# Reading a minibinder's interface with a putative DNA-invertase

Our starting design is a helical minibinder that lays its second and third helices against a putative bacterial DNA-invertase.

Starting design: PSLKEVKKMFKKLMNSPDKKIGKALKFIYKEFEKAIKKYKKKYSEEELEAKLNKIYKLLKKFQ

Target: MSRIFAYCRISTLDQTTENQRREIESAGFKIKPQQIIEEHISGSAATSERPGFNRLLARLKCGDQLIVTKLDRLGCNAMDIRKTVEQLTETGIRVHCLALGGIDLTSPTGKMMMQVISAVAEFERDLLLERTHSGDSKSPGRRETFWSTTCVK

Here is the predicted structure of the unmutated complex.
Amino acid sequence: MSRIFAYCRISTLDQTTENQRREIESAGFKIKPQQIIEEHISGSAATSERPGFNRLLARLKCGDQLIVTKLDRLGCNAMDIRKTVEQLTETGIRVHCLALGGIDLTSPTGKMMMQVISAVAEFERDLLLERTHSGDSKSPGRRETFWSTTCVK
Amino acid sequence: PSLKEVKKMFKKLMNSPDKKIGKALKFIYKEFEKAIKKYKKKYSEEELEAKLNKIYKLLKKFQ
């Protein structure tokens, strides 16, 4: 039987993952408490800067499933999310995002959806590149990206 | 394709009988609208049309 993990991110110390866990259970997933990874970190942090997420990545093996409630759990912008999903797919991990109707992001339909997301993000990438074109040291973090408000700081 | 045609395609697919696809596209459409507003103010109609054509072709795959 394949293992099922969940990644739950909250931005406050007073909140719990209970609402996210309930949503996952309502979608039909039963996950052991030890396989529910909770992290208190801003959604603006890239996945490479999320210690809990990186420890989760190190535990995942081919055939495992990863459940998240929203896309911002997988990255701080469309480019970060695409990179993260590609990494998980290469490892053989099935990824489900409940806010997208539970679409398996590693499925053919999920990959088509990621292509649309990437194409929309290209608008913001071009806006960012033009602004940084005048100076390489300019900070891009306050510009609107695909998930711009979550990637500030 | 025109911006109006791309928006029409998004809205058609958002009302898809497959509620999973509809929810996903509703989320993406909101981000698309935000991006287009900023893009139109800074870039030519030719640059906009090229990106709209790419998105339109991708959306047609869901029909």

Helix 2 runs from the target's L100 loop to target L127, while helix 3 returns along target F123, V116 and M112. Residues are the binder's unless marked as the target's. Every structure and binding effect here is computed, not measured.

## K20Q and K34R

In helix 2, K20 rests against target G101 and I103, and K34 grazes target E124. Where does this mutant stand against the start?

Result: Ahead in predicted binding, so it becomes the current lead. Q20 hydrogen-bonds to the backbone of target G101, and R34 reaches target T145. The amide may suit this loop, though either substitution could be responsible.

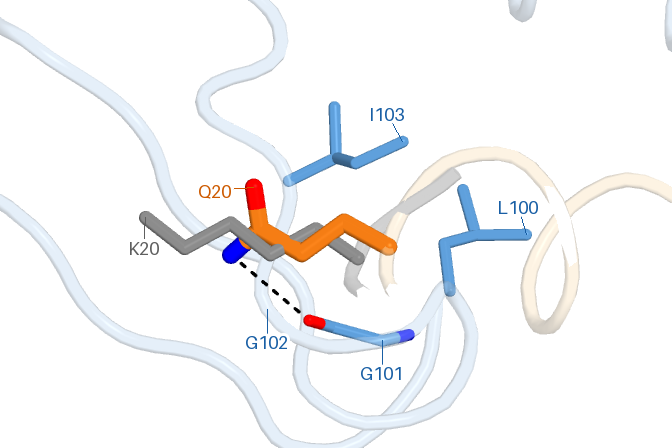
K20Q beside target G101 and I103, with the old side chain gray, the new orange and target residues blue. The close-ups each come from a single predicted structure, whose polar contacts are dashed; the description keeps to bonds found in a majority of the models.

## A24S, K38R, K51R and L58Q

A24 touches target L100 and M113, K38 and K51 pair with target E124 and E130 respectively, and L58 meets target Q115 and V116. Do these substitutions weaken or strengthen the grip?

Result: They strengthen the predicted grip, and all carry forward. S24 adds a hydrogen bond to the backbone of target L100, plausibly securing that loop. R38 moves to target T145, while R51 and Q58 keep their partners.

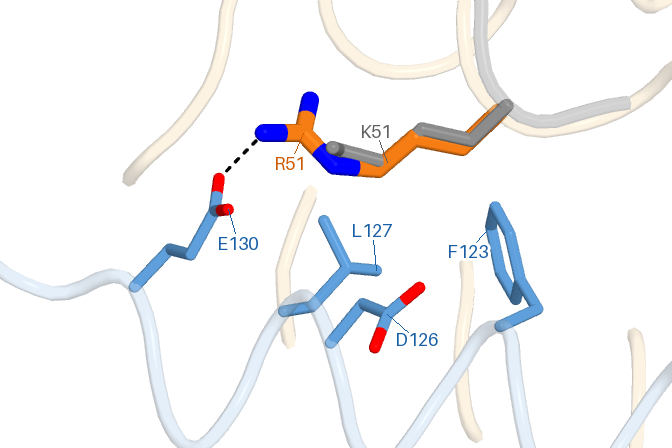
K51R near target F123, L127 and E130.

## A35L, Y43F and K54L

A35 touches target F123 and E124, loop residue Y43 hydrogen-bonds to the backbone of target L127, and K54 pairs with target E122. What should these greasier replacements do to binding?

Result: Probably weaken it. F43 lies against target D126, L127 and E130 without that hydrogen bond, and L54 forfeits the salt bridge. Lost polar contacts may outweigh added packing.

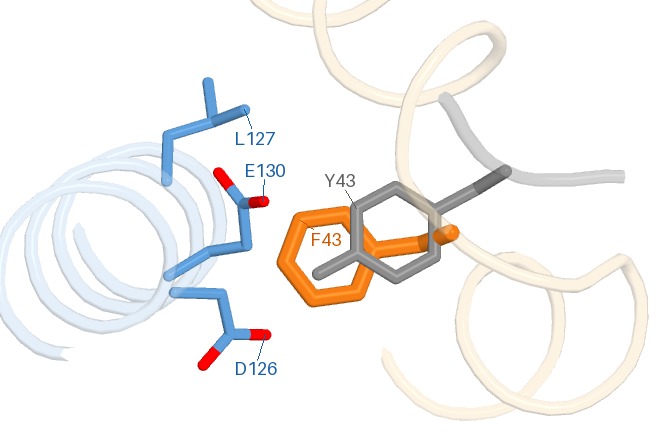
Y43F near target D126, L127 and E130, with the old binder overlaid on the new pose.

## E31P and Y43F

E31, in helix 2, has no steady partner, while Y43 bonds to target L127. Does this pair favour or disfavour binding?

Result: It disfavours predicted binding. F43 again trades its hydrogen bond for packing, and P31 only brushes target V120 and W147. Proline lacks a backbone amide hydrogen and may disturb the helix.

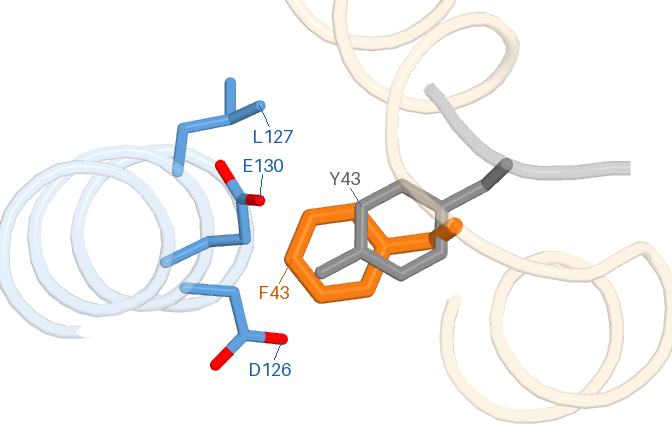
Y43F beside target D126, L127 and E130, with the old binder superimposed on the new pose.

## E31Q and Y43L

Again we replace the unengaged E31 and the tyrosine holding target L127. Would you expect these substitutions to help engagement?

Result: No, they are predicted to hinder it. Q31 skims target V120, and L43 turns to target F123. Leucine may lack an aromatic ring's reach.

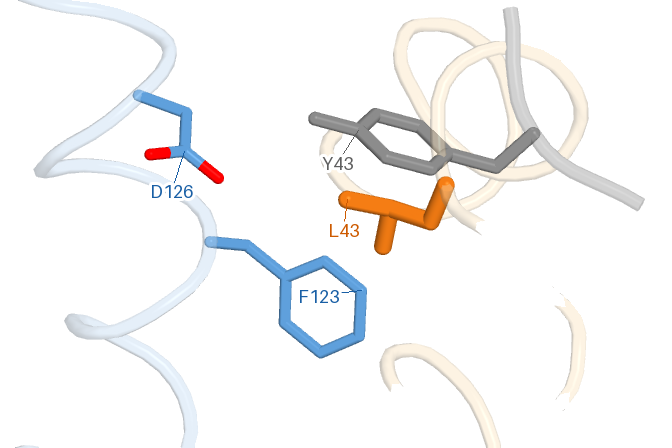
Y43L near target F123 and D126, with the old binder overlaid on the new pose.

## F10I, I36W, Q58H and F62L

F10, in helix 1, grazes the target. I36 meets target F123, Q58 meets target Q115 and V116, and F62 covers target M112, M113 and V116. Where does this mutant stand?

Result: Far behind the current lead in predicted binding. H58 gains a hydrogen bond to target Q115, but L62 loses target V116. Thinner coverage there, or crowding by W36, may contribute.

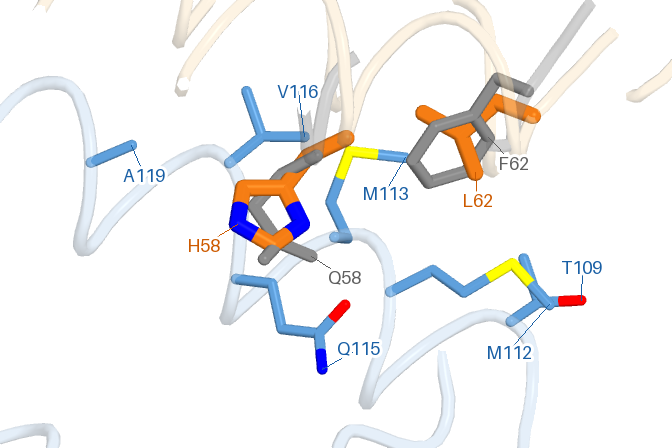
F62L and Q58H around target M112, M113, Q115 and V116.

## I21Q, E47D and L59Y

I21 touches target T109, L59 touches target V116, and E47 has no steady partner. Does the grip tighten or loosen?

Result: The predicted grip loosens greatly, and the mutant cannot be placed reliably. Polar Q21 or bulky Y59 might upset nonpolar packing, but we have no dependable contacts to check.

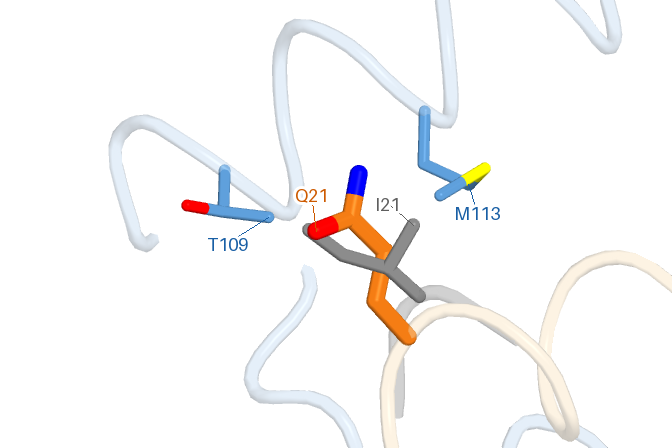
I21Q near target T109 and M113, with the mutant overlaid on the earlier pose.

## L13A, Q20K, R38K and R51K

L13 makes no steady contact. Q20 bonds to the backbone of target G101 and G102, R38 touches target T145, and R51 pairs with target E130. What should restoring these lysines, alongside L13A, do to binding?

Result: Probably weaken it. K51 keeps its partners, but K20 loses the loop hydrogen bonds and K38 disengages, making these likelier causes.

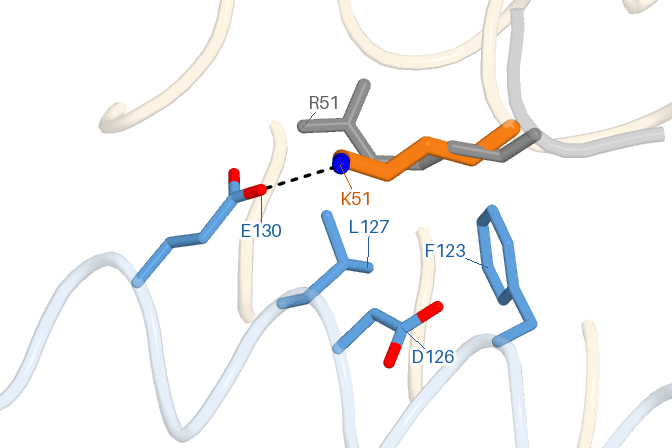
R51K beside target F123, L127 and E130.

## S24W, F27W and I36Y

Along helix 2, S24 bonds to target L100, F27 touches target L71, L100 and W147, and I36 meets target F123. Does added bulk favour binding?

Result: It strongly disfavours predicted binding. W24 reaches target L71, V116 and I117 but loses the hydrogen bond, and the binder shifts. The rings probably cannot fit the previous arrangement.

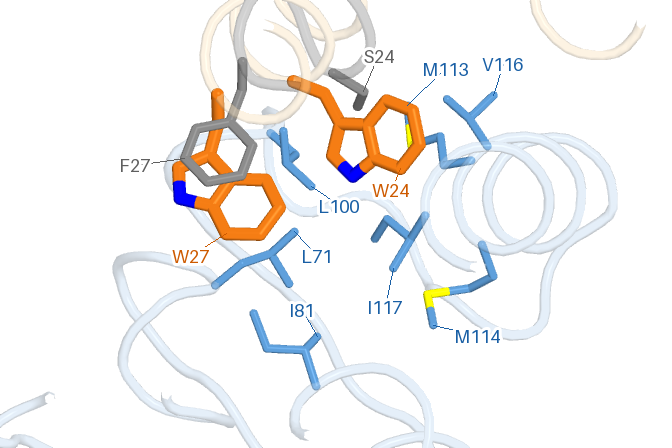
S24W and F27W among target L71, I81, L100, M113 and I117.

## F27E, A35L and Q58L

F27 sits against target L71, L100 and W147, A35 against target F123 and E124, and Q58 against target Q115 and V116. Should this combination help engagement?

Result: No, it is expected to hinder it. E27 retains only target L100, L35 loses target F123, and L58 keeps its neighbours. Reduced packing along helix 2 may explain the decline.

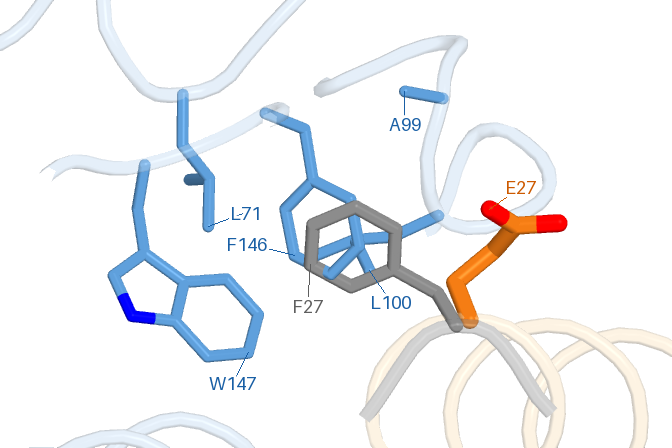
F27E near target L71, L100 and W147.

## E31P and I55V

E31 is unengaged, while I55, in helix 3, nestles against target A119, V120 and F123. Where would you place this mutant?

Result: Behind the current lead in modelled binding. The shorter V55 no longer reaches target V120, and proline may again strain helix 2.

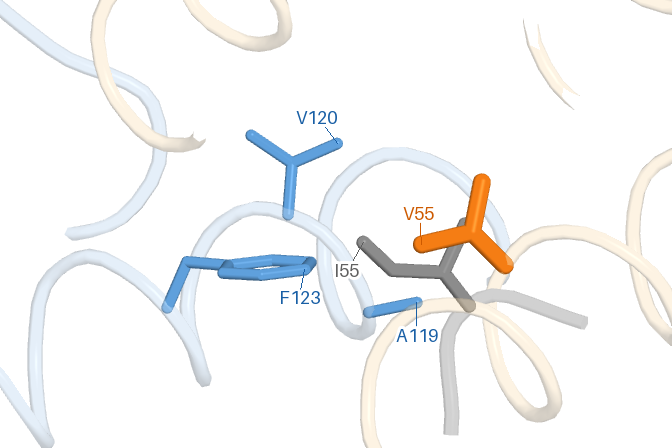
I55V beside target A119, V120 and F123.

## M9L, F27E and Y43F

M9, in helix 1, has no steady partner. F27 contacts target L71, L100 and W147, and Y43 bonds to target L127. Is the grip weakened or strengthened?

Result: Strengthened, by prediction, and this mutant becomes the current lead. E27 now hydrogen-bonds to the backbone of target L71 while touching target A99 and L100. F43 lies along target L127, E130 and R131. Both substitutions appeared in losing mutants, so their value seems to depend on their companions; contacts do not reveal what L9 contributes.

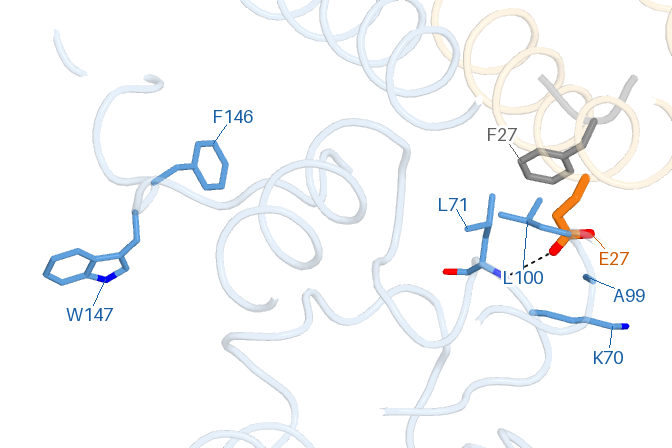
F27E among target K70, L71, A99 and L100.

## S24A, E31P and R51K

S24 bonds to target L100, E31 now touches target I81, and R51 pairs with target E130. What, if anything, should happen to binding?

Result: It is predicted to weaken greatly. K51 switches to target E122 and D126, P31 disengages, and positions 24 and 27 lose their hydrogen bonds to the target backbone. Helix 2 may be losing its anchorage.

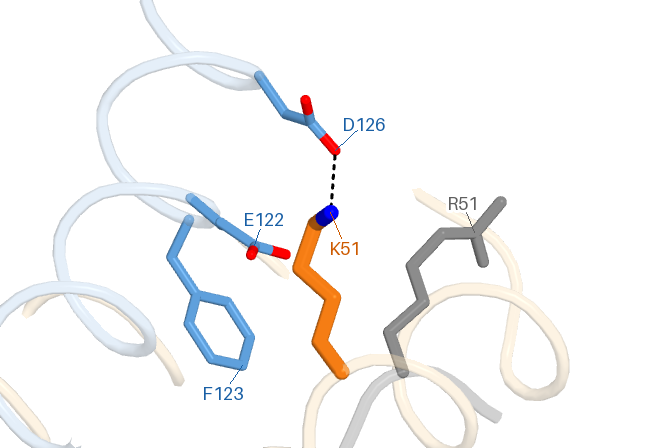
R51K near target E122, F123 and D126, with the old binder overlaid on the new pose.

## S16H, E33M and I36A

Neither S16, in a loop, nor E33, in helix 2, has a steady partner, whereas I36 leans on target F123. Is binding favoured or disfavoured?

Result: Predicted binding is disfavoured. A36 scarcely reaches target F123, and E27 loses target L71. Alanine may be too small to cover the ring.

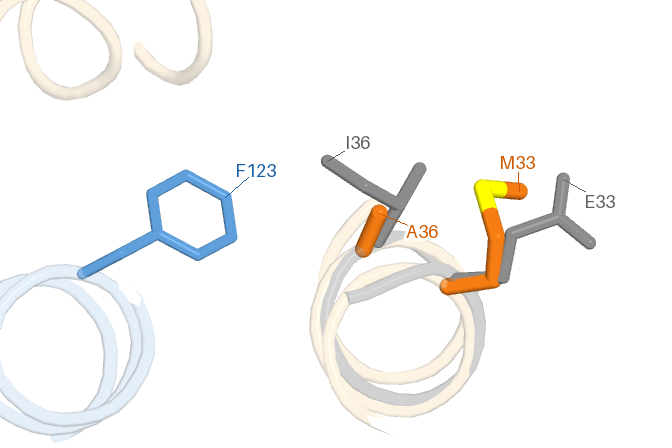
I36A and E33M with target F123.

## F43Q, R51E, K54M and F62S

F43 lies along target L127, E130 and R131, and F62 covers target M112, M113 and V116. R51 and K54 pair with target E130 and E122 respectively. Would these substitutions help engagement?

Result: No, they are predicted to hinder it severely, and no reliable placement emerges. Removing aromatic rings and positive charges plausibly sacrifices both packing and attraction to the target's acidic patch.

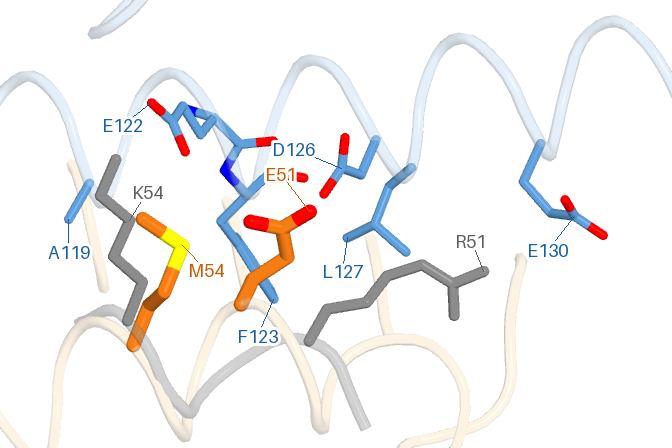
R51E and K54M near target E122, D126 and E130, with the mutant overlaid on the earlier pose.

## A35G, Y39P, F43E and R51H

A35 touches target F123 and E124, Y39 and F43 both meet target L127 and R131, and R51 pairs with target E130. How does this mutant compare?

Result: Far behind the current lead in computed binding. The binder shifts, G35 and P39 merely brush target L128, and E43 disengages, although H51 hydrogen-bonds to target D126. Glycine and proline probably destabilise helix 2.

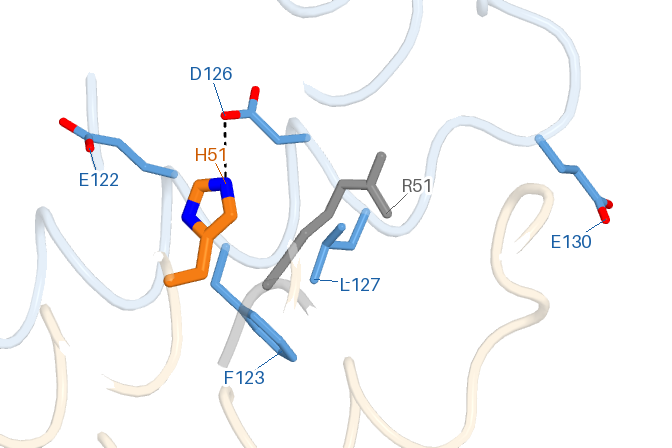
R51H among target E122, F123, D126, L127 and E130.

## E31R, L48V and F62R

E31 touches target I81, L48 touches target L127, and F62 covers target M112, M113 and V116. Do we get a weaker or stronger grip?

Result: A much weaker predicted grip, with the binder displaced. R31 gains a salt bridge to target E124, but V48 loses contact and R62 retains only target M112. A charged side chain likely suits that nonpolar patch poorly.

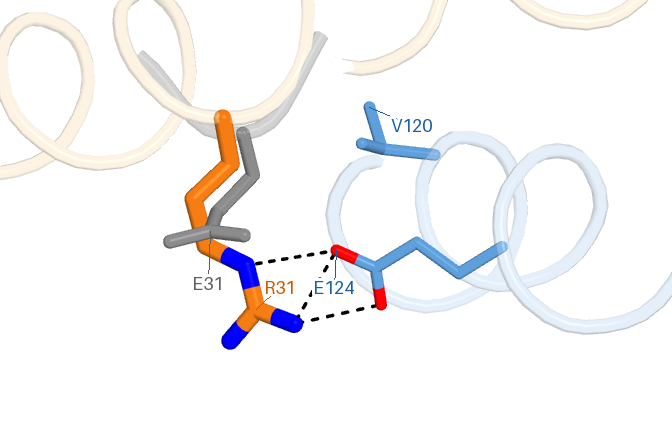
E31R near target V120 and E124, with the old binder overlaid on the new pose.

## What does this target want from a binder?

The best design carries M9L, K20Q, A24S, F27E, K34R, K38R, Y43F, K51R and L58Q, and its predicted binding is far better than the start's.

Final design: PSLKEVKKLFKKLMNSPDKQIGKSLKEIYKEFERAIKRYKKKFSEEELEARLNKIYKQLKKFQ

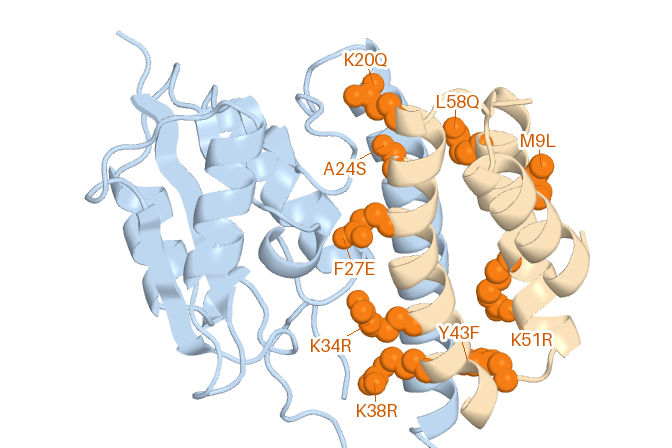
The final complex, with the target pale blue, the binder pale orange and substituted side chains as orange spheres.

Because substitutions always come in groups, individual preferences remain inferences. The predictions favour nonpolar coverage of the target helix from M112 to F123, supplied by the binder's I21, L25, I28, I36, I55 and F62. Aromatic residues at 39 and 43 extend that coverage to target L127 and R131.

Around this core, they favour side chains that hydrogen-bond to the target backbone: Q20, a small S24 and, in suitable company, E27. Positive residues at 51 and 54 complement target E130 and E122.

The predictions argue against proline or glycine within helix 2, bulky rings at 24 and 27 together, leucine at 35, trimming I36 or I55, and replacing F62.